The starting design is a 78-residue helical minibinder that lays its first two helices against the Ras-binding domain (PI3K-RBD) of human phosphatidylinositol 4-phosphate 3-kinase C2 domain-containing subunit beta. All structures and binding effects here come from computation, not measurement.

Target sequence: EVNLKVTVLCDRLQEALTFTCNCSSTVDLLIYQTLCYTHDDLRNVDVGDFVLKPCGLEEFLQNKHALGSHEYIQYCRKFDIDIRLQLME

Starting binder: SARREAQKYVKVGRNLIKDLARARAAGGAEAEKLALFEQLAPELIQQLSQAISTLRRRGDPDDRELIEQLIATRARLQ

The two are predicted to dock like this:
Amino acid sequence: EVNLKVTVLCDRLQEALTFTCNCSSTVDLLIYQTLCYTHDDLRNVDVGDFVLKPCGLEEFLQNKHALGSHEYIQYCRKFDIDIRLQLME
Amino acid sequence: SARREAQKYVKVGRNLIKDLARARAAGGAEAEKLALFEQLAPELIQQLSQAISTLRRRGDPDDRELIEQLIATRARLQ
């Protein structure tokens, strides 16, 4: 069981949120966790409308897949690089 | 810090409890949202359990109330 330190950049908060995530956790759990901080109320918010984008890459993580299954995450772990993701709609 | 991470999981857990209740009350009108929230619940329960275990190992008496909040939140999701 491997824990990942993940930073999510949120334009609405003008700050970054850092989470400790299990590598087997899905991307949409991380999105949900982030939305709990960017929105006062999630009644009109759909997790499926959001994606996480690695900073500096032109690709998106797949919402139903585990964090650890993505090449960006594997690369960051291999080279001890901070994992930085942008929350996008 | 372990304390800040645990506080995040209490907040997320409380939101998920509300979102599950709303989706279940919708009587099938929000079936896709309900399926997602039901998928997220076991993942969050695992994170809550890890947070409880971590704070218990630290043994900081200042964390007693937070541990109680984590346990209560986990129980409401199960």

On binder helix 1, E5, K8 and Y9 hydrogen-bond to the backbone of a target strand at T18 and T20, while V12 rests against the target helix carrying Y32, Q33 and C36. Binder helix 2 runs alongside, setting L40 against target D28, L29 and Y32. Every mutation below is in the binder and is made on the running best.

## Round 1: L20→I

L20→I leaves predicted affinity about the same. Neither side chain keeps a contact with the target from this helix 1 position, and the starting design remains the running best.

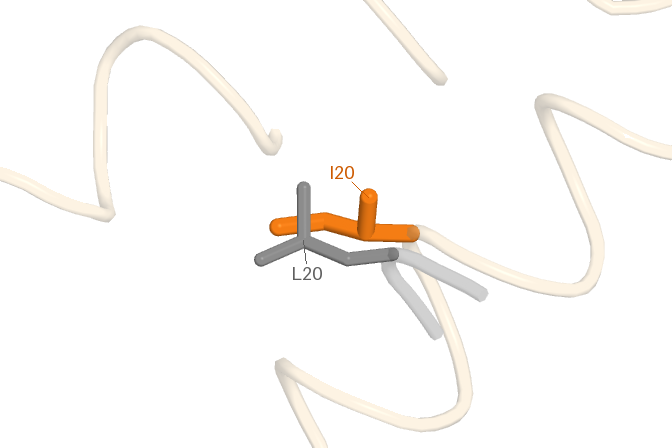
L20→I, with no target residue near enough to draw; close-ups show the old side chain in gray, the new one in orange and target residues in blue. The close-ups each come from a single predicted structure, whose polar contacts are dashed; some don't hold up in repeat predictions, and the text doesn't count them.

## Round 2: E5→Q + Q39→D

E5→Q + Q39→D is computed to be roughly neutral and is not kept. Binder residue 5 moves its hydrogen bond from the backbone of target T20 to that of T18, and residue 39 gives up its bond to target K64. Neither original bond looks essential.

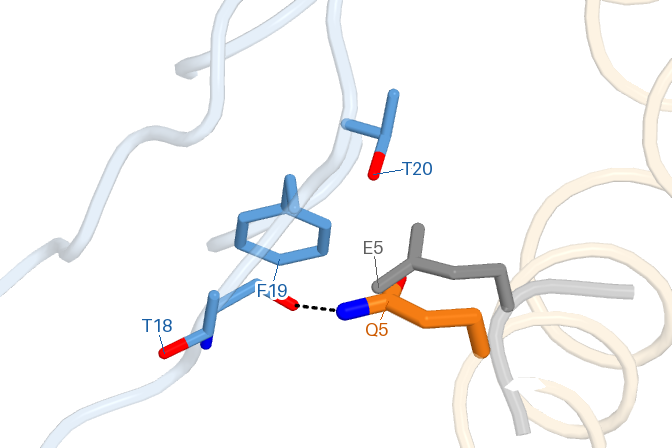
E5→Q beside target T18, F19 and T20.

## Round 3: E5→M + Q50→H

E5→M + Q50→H is predicted to bind far worse. The old side chains hydrogen-bond to the target's T20 backbone and to its E1, respectively. The variant cannot be placed reliably on the target, so its contacts offer no explanation, and neither mutation can be singled out.

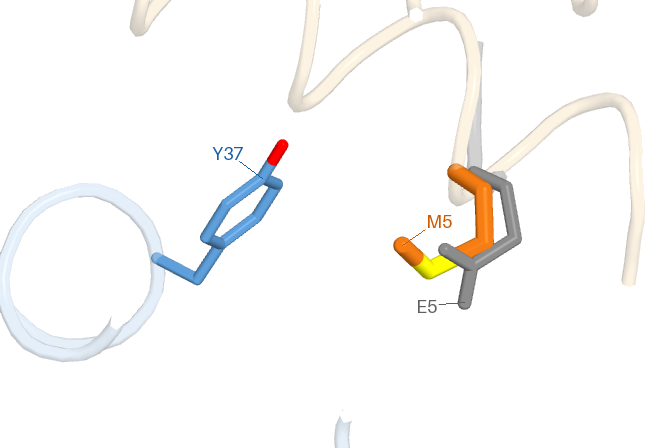
E5→M near target Y37, with the old binder laid onto the new pose.

## Round 4: K8→I + Y9→L

With K8→I + Y9→L, the modelled interaction gets much stronger, and this becomes the running best. Both positions lose their hydrogen bonds to the target strand's backbone. Binder I8 packs against target Y37, while L9 only grazes target Q33. Aliphatic side chains may suit this largely nonpolar patch because they are cheaper to take out of water, though the two mutations share the credit.

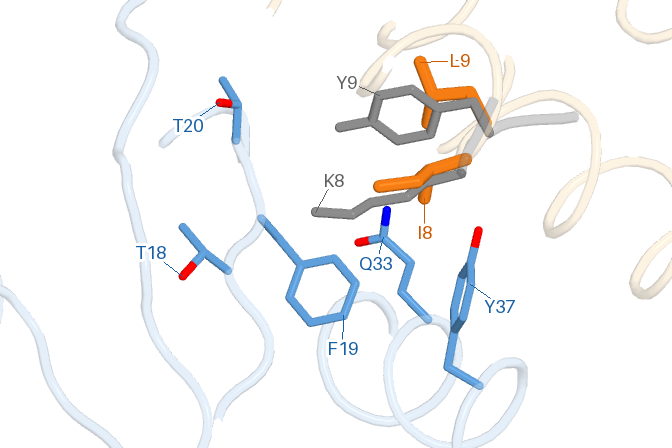
K8→I + Y9→L among target T18, F19, T20, Q33 and Y37.

## Round 5: R22→N + E30→M

Predicted affinity hardly moves with R22→N + E30→M, so the pair is dropped. Binder R22 lies against target R43, positive beside positive. Asparagine removes that repulsion but also the packing, which may cancel out. Binder loop residue 30 has no lasting target contact in either form.

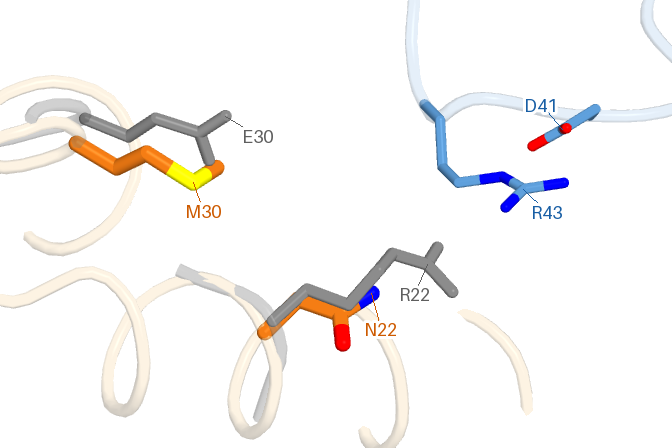
R22→N + E30→M with target D41 and R43.

## Round 6: D19→A

D19→A is predicted to bind better and joins the running best. The aspartate's hydrogen bond to target Y32 goes, alanine lightly touches target L42, and the binder shifts. Binder I8 now reaches target L17, L9 reaches target F19, and K11 bonds to the backbone of target Y37, although V12 leaves target Y32 and Q33. A small, uncharged residue probably lets helix 1 settle into a better fit.

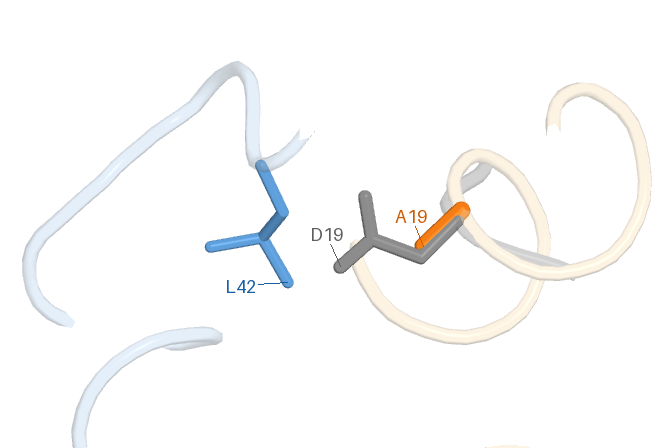
D19→A beside target L42, with the old binder laid onto the new pose.

## Round 7: L9→N + E68→R

L9→N + E68→R is computed to be unfavorable. Binder L9 packs against target F19, whereas asparagine only brushes F19 and Q33. Binder residue 68, on helix 3, makes no steady target contact before or after, so suspicion falls on position 9.

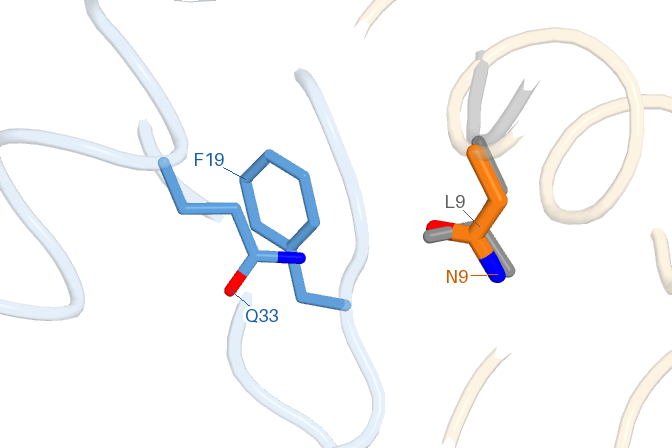
L9→N, from the paired mutations, near target F19 and Q33.

## Round 8: L9→N

With L9→N alone, predicted affinity is again lower, so the loss does not require E68→R. Packing against target F19 fades as before, and binder R4 also loses its links to target E15 and Y37. A short polar amide seems a poor substitute for leucine beside an aromatic ring.

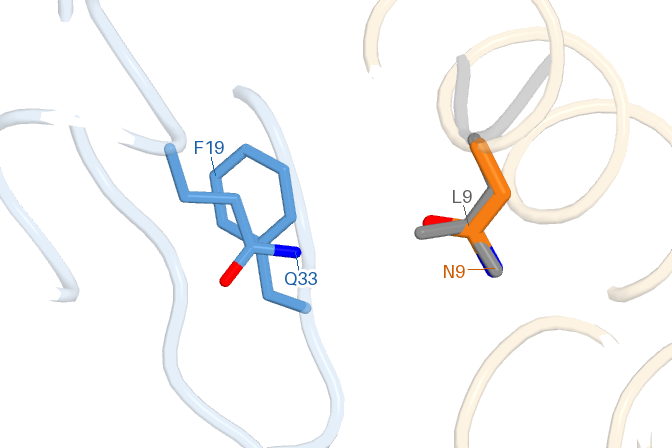
L9→N on its own, near target F19 and Q33.

## Round 9: P42→K

P42→K makes no real difference to the modelled interaction and is not carried forward. Replacing a proline can steady a helix, but no benefit shows at this helix 2 position, where neither residue engages the target.

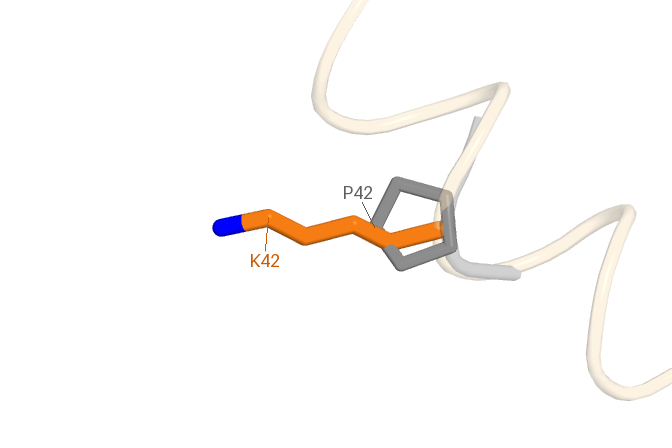
P42→K, with no target residue close enough to draw.

## Round 10: L16→I + F37→M

L16→I + F37→M is predicted to bind about as well as the running best, which stays. Binder residue 16 loosens its contact with target C36, and residue 37 keeps target Y32 but loses L42. New packing of binder N15 against target L42, and of binder L36 against target V47, may compensate.

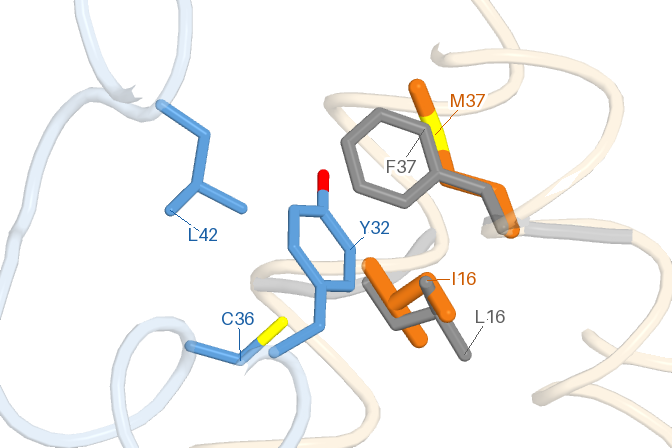
L16→I + F37→M around target Y32, C36 and L42.

## Round 11: I8→Y

The modelled interaction gets weaker with I8→Y. Isoleucine nestles among target L17, F19 and Y37. Tyrosine keeps L17 and Y37 and adds a hydrogen bond to the backbone of target A16, but both it and binder L9 lose target F19. The ring is probably too bulky to preserve that fit.

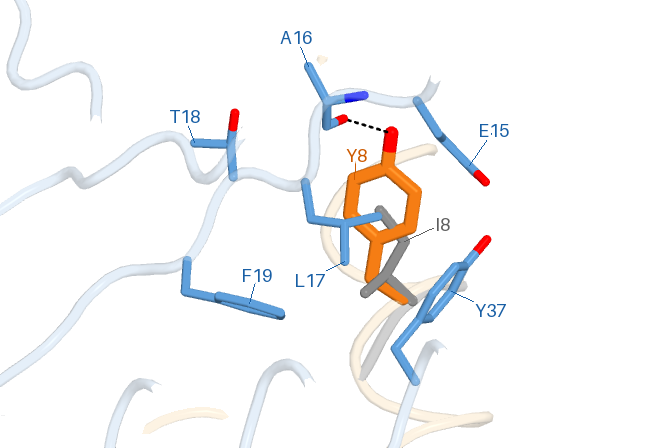
I8→Y against target E15 through F19, and Y37.

## Round 12: L44→W

L44→W is computed to be strongly unfavorable. Leucine only skims target Q33, while tryptophan packs against both Q33 and F19. Meanwhile binder E5, L9 and K33 lose contacts with target T18, F19 and R43, respectively. The large indole seems to gain its own contacts by disturbing others.

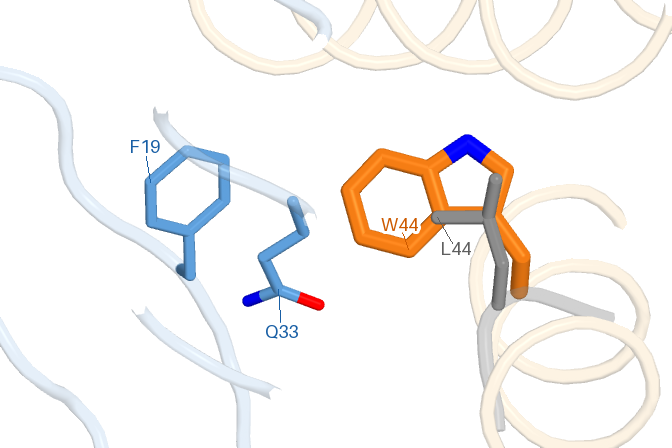
L44→W next to target F19 and Q33.

## Round 13: V12→T + Q39→M

V12→T + Q39→M is predicted to bind worse. Binder V12 sits among target F19, C36 and Y37; threonine touches Q33 and C36 and loses both rings. Binder residue 39 lies against target L29 either way. A hydroxyl in a nonpolar site is the likelier cause, though it is not tested alone.

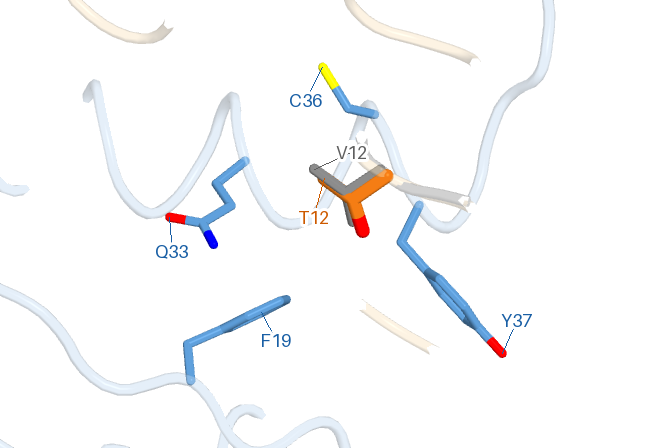
V12→T among target F19, Q33, C36 and Y37.

## Round 14: I8→R

After I8→R, predicted affinity is much lower. Like tyrosine, arginine bonds to the backbone of target A16 and keeps L17 and Y37, while target F19 loses contact with binder residues 8 and 9. Together with the original lysine, these variants suggest that the site prefers a compact hydrophobe to a long side chain with a polar tip.

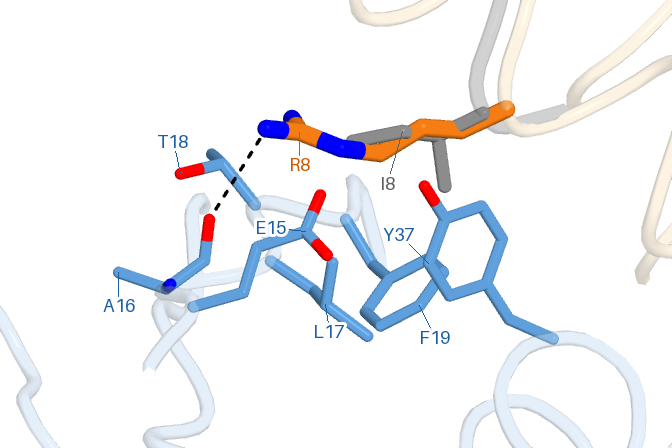
I8→R against target E15 through F19, and Y37.

## Round 15: Q39→R + Q50→F

Q39→R + Q50→F leaves the modelled interaction essentially unchanged and is not kept. Binder R39 retains target L29 and adds a salt bridge to D28 and a hydrogen bond to T26. Binder F50 packs against target T20, which glutamine hardly reaches, but binder Q47 loses its bond to the T20 backbone. Extra contacts need not add up to a predicted gain.

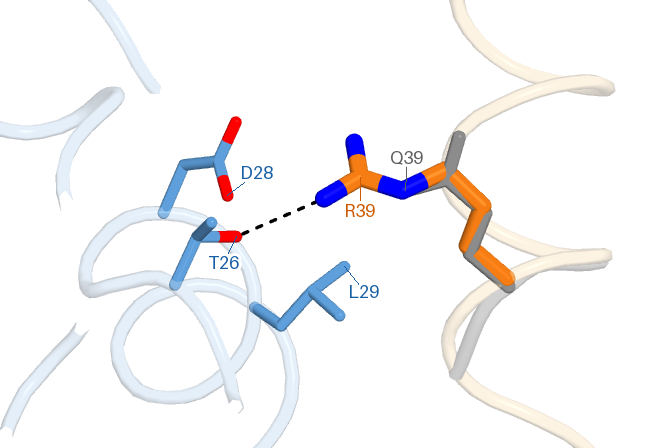
Q39→R with target T26, D28 and L29.

## Round 16: F37→W + L40→Q

F37→W + L40→Q makes the modelled interaction far weaker. Binder residue 37 gains a hydrogen bond to target Y32 but loses L42, and binder K33 loses its bonds to the backbone of target L42 and V45. Binder Q40 still lies against target Y32 and Q33, now with a polar amide. Either crowding by tryptophan or burial of that amide could be responsible.

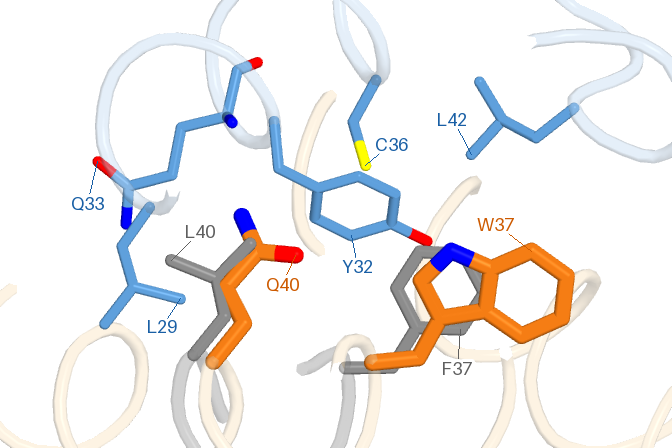
F37→W + L40→Q with target L29, Y32, Q33, C36 and L42.

## Round 17: R22→D + E30→Q

R22→D + E30→Q is computed to be favorable, and both enter the running best. Binder residue 22 switches its salt bridge from target D41 to target R43, at the price of a like charge near D41. Binder Q30 hydrogen-bonds to the R43 backbone, where glutamate has no steady contact. Since round 5 removes the repulsion with R43 to no effect, engaging that arginine seems to be what counts, through either mutation or both.

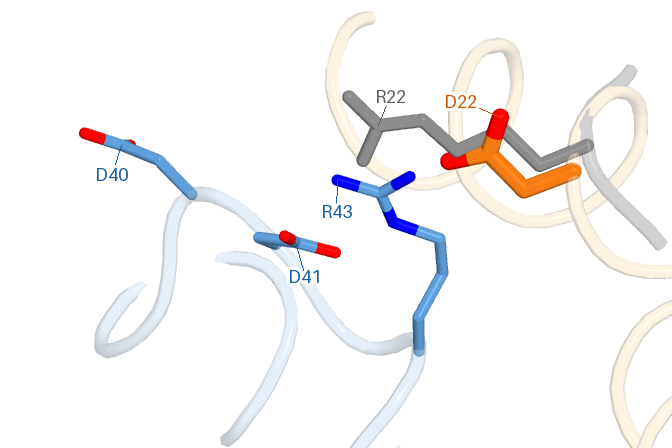
R22→D facing target D40, D41 and R43.

## Round 18: A19→T

A19→T lowers predicted affinity. Alanine by now packs against target L42, whereas threonine makes only glancing contact with L42 and Y32. Binder Q30 and K33 also lose their bonds to the backbone of target R43. As with aspartate, a larger, more polar residue appears to fit less well against this loop.

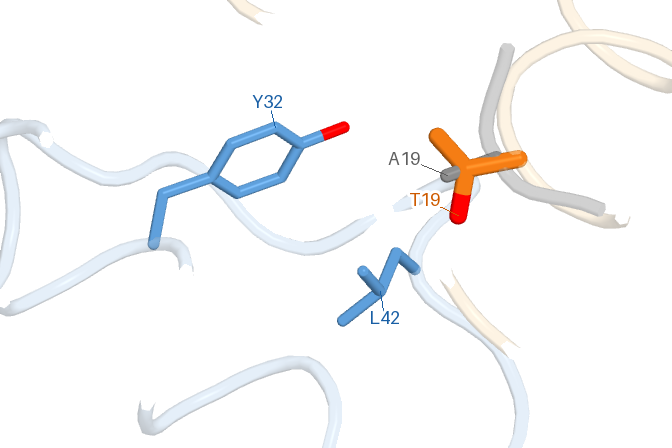
A19→T near target Y32 and L42.

## Round 19: E5→L + K33→Y

E5→L + K33→Y is predicted to bind far worse. Binder K33 lies along target Y32 and hydrogen-bonds to the backbone of L42, R43 and V45; tyrosine trades all this for contact with target D46. Binder residue 5 loosens from target T18, and its neighbors R4, I8 and L9 lose strand contacts. Losing the lysine's network is a plausible cause, but E5→L may contribute.

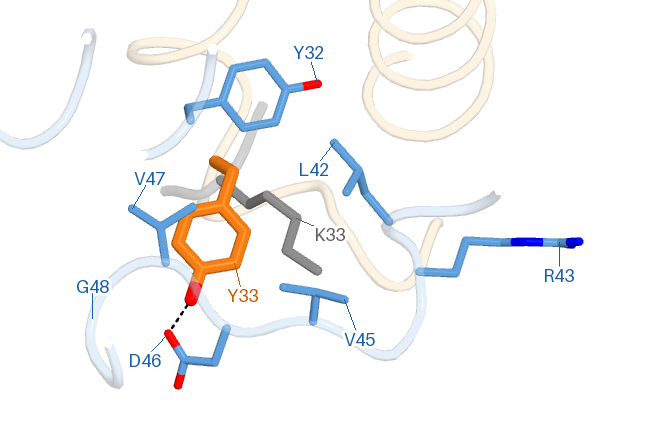
K33→Y with target Y32, L42, R43 and V45 through G48.

## The overall best and what the target wants

The best design carries K8→I + Y9→L + D19→A + R22→D + E30→Q. It is predicted to bind far better than the start, and its interface is modelled with confidence.

Final binder: SARREAQILVKVGRNLIKALADARAAGGAQAEKLALFEQLAPELIQQLSQAISTLRRRGDPDDRELIEQLIATRARLQ

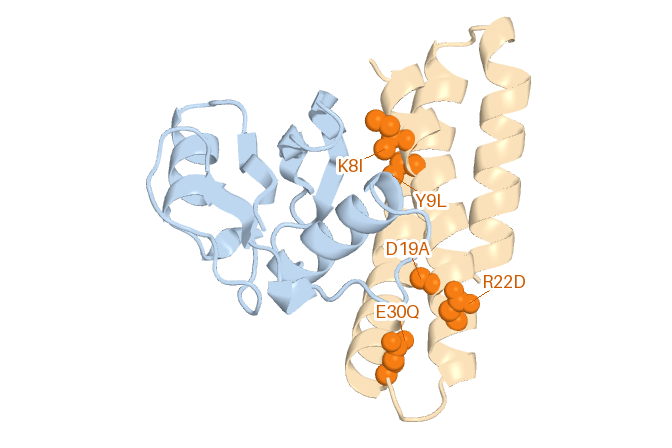
The final complex, with the target in pale blue, the binder in pale orange and side chains that differ from the start as orange spheres.

The predictions favor aliphatic side chains at binder positions 8, 9 and 12, covering the target patch of L17, F19, C36 and Y37. On binder helix 2, L36, F37 and L40 extend that nonpolar face around target Y32. At the target's L42 to V45 loop, they favor a small alanine at binder position 19, the D22 and Q30 pair engaging target R43, and probably lysine at binder position 33 to bond with the loop backbone.

The changes to avoid are long or bulky polar-tipped residues at binder position 8, asparagine at 9, larger polar residues at 19 and tryptophan at 44. Polar replacements at 12 and 40 also look risky, though that evidence comes from paired mutations. Several variants predicted to bind worse gain a hydrogen bond while losing packing against target F19, so the predictions favor protecting that packing first.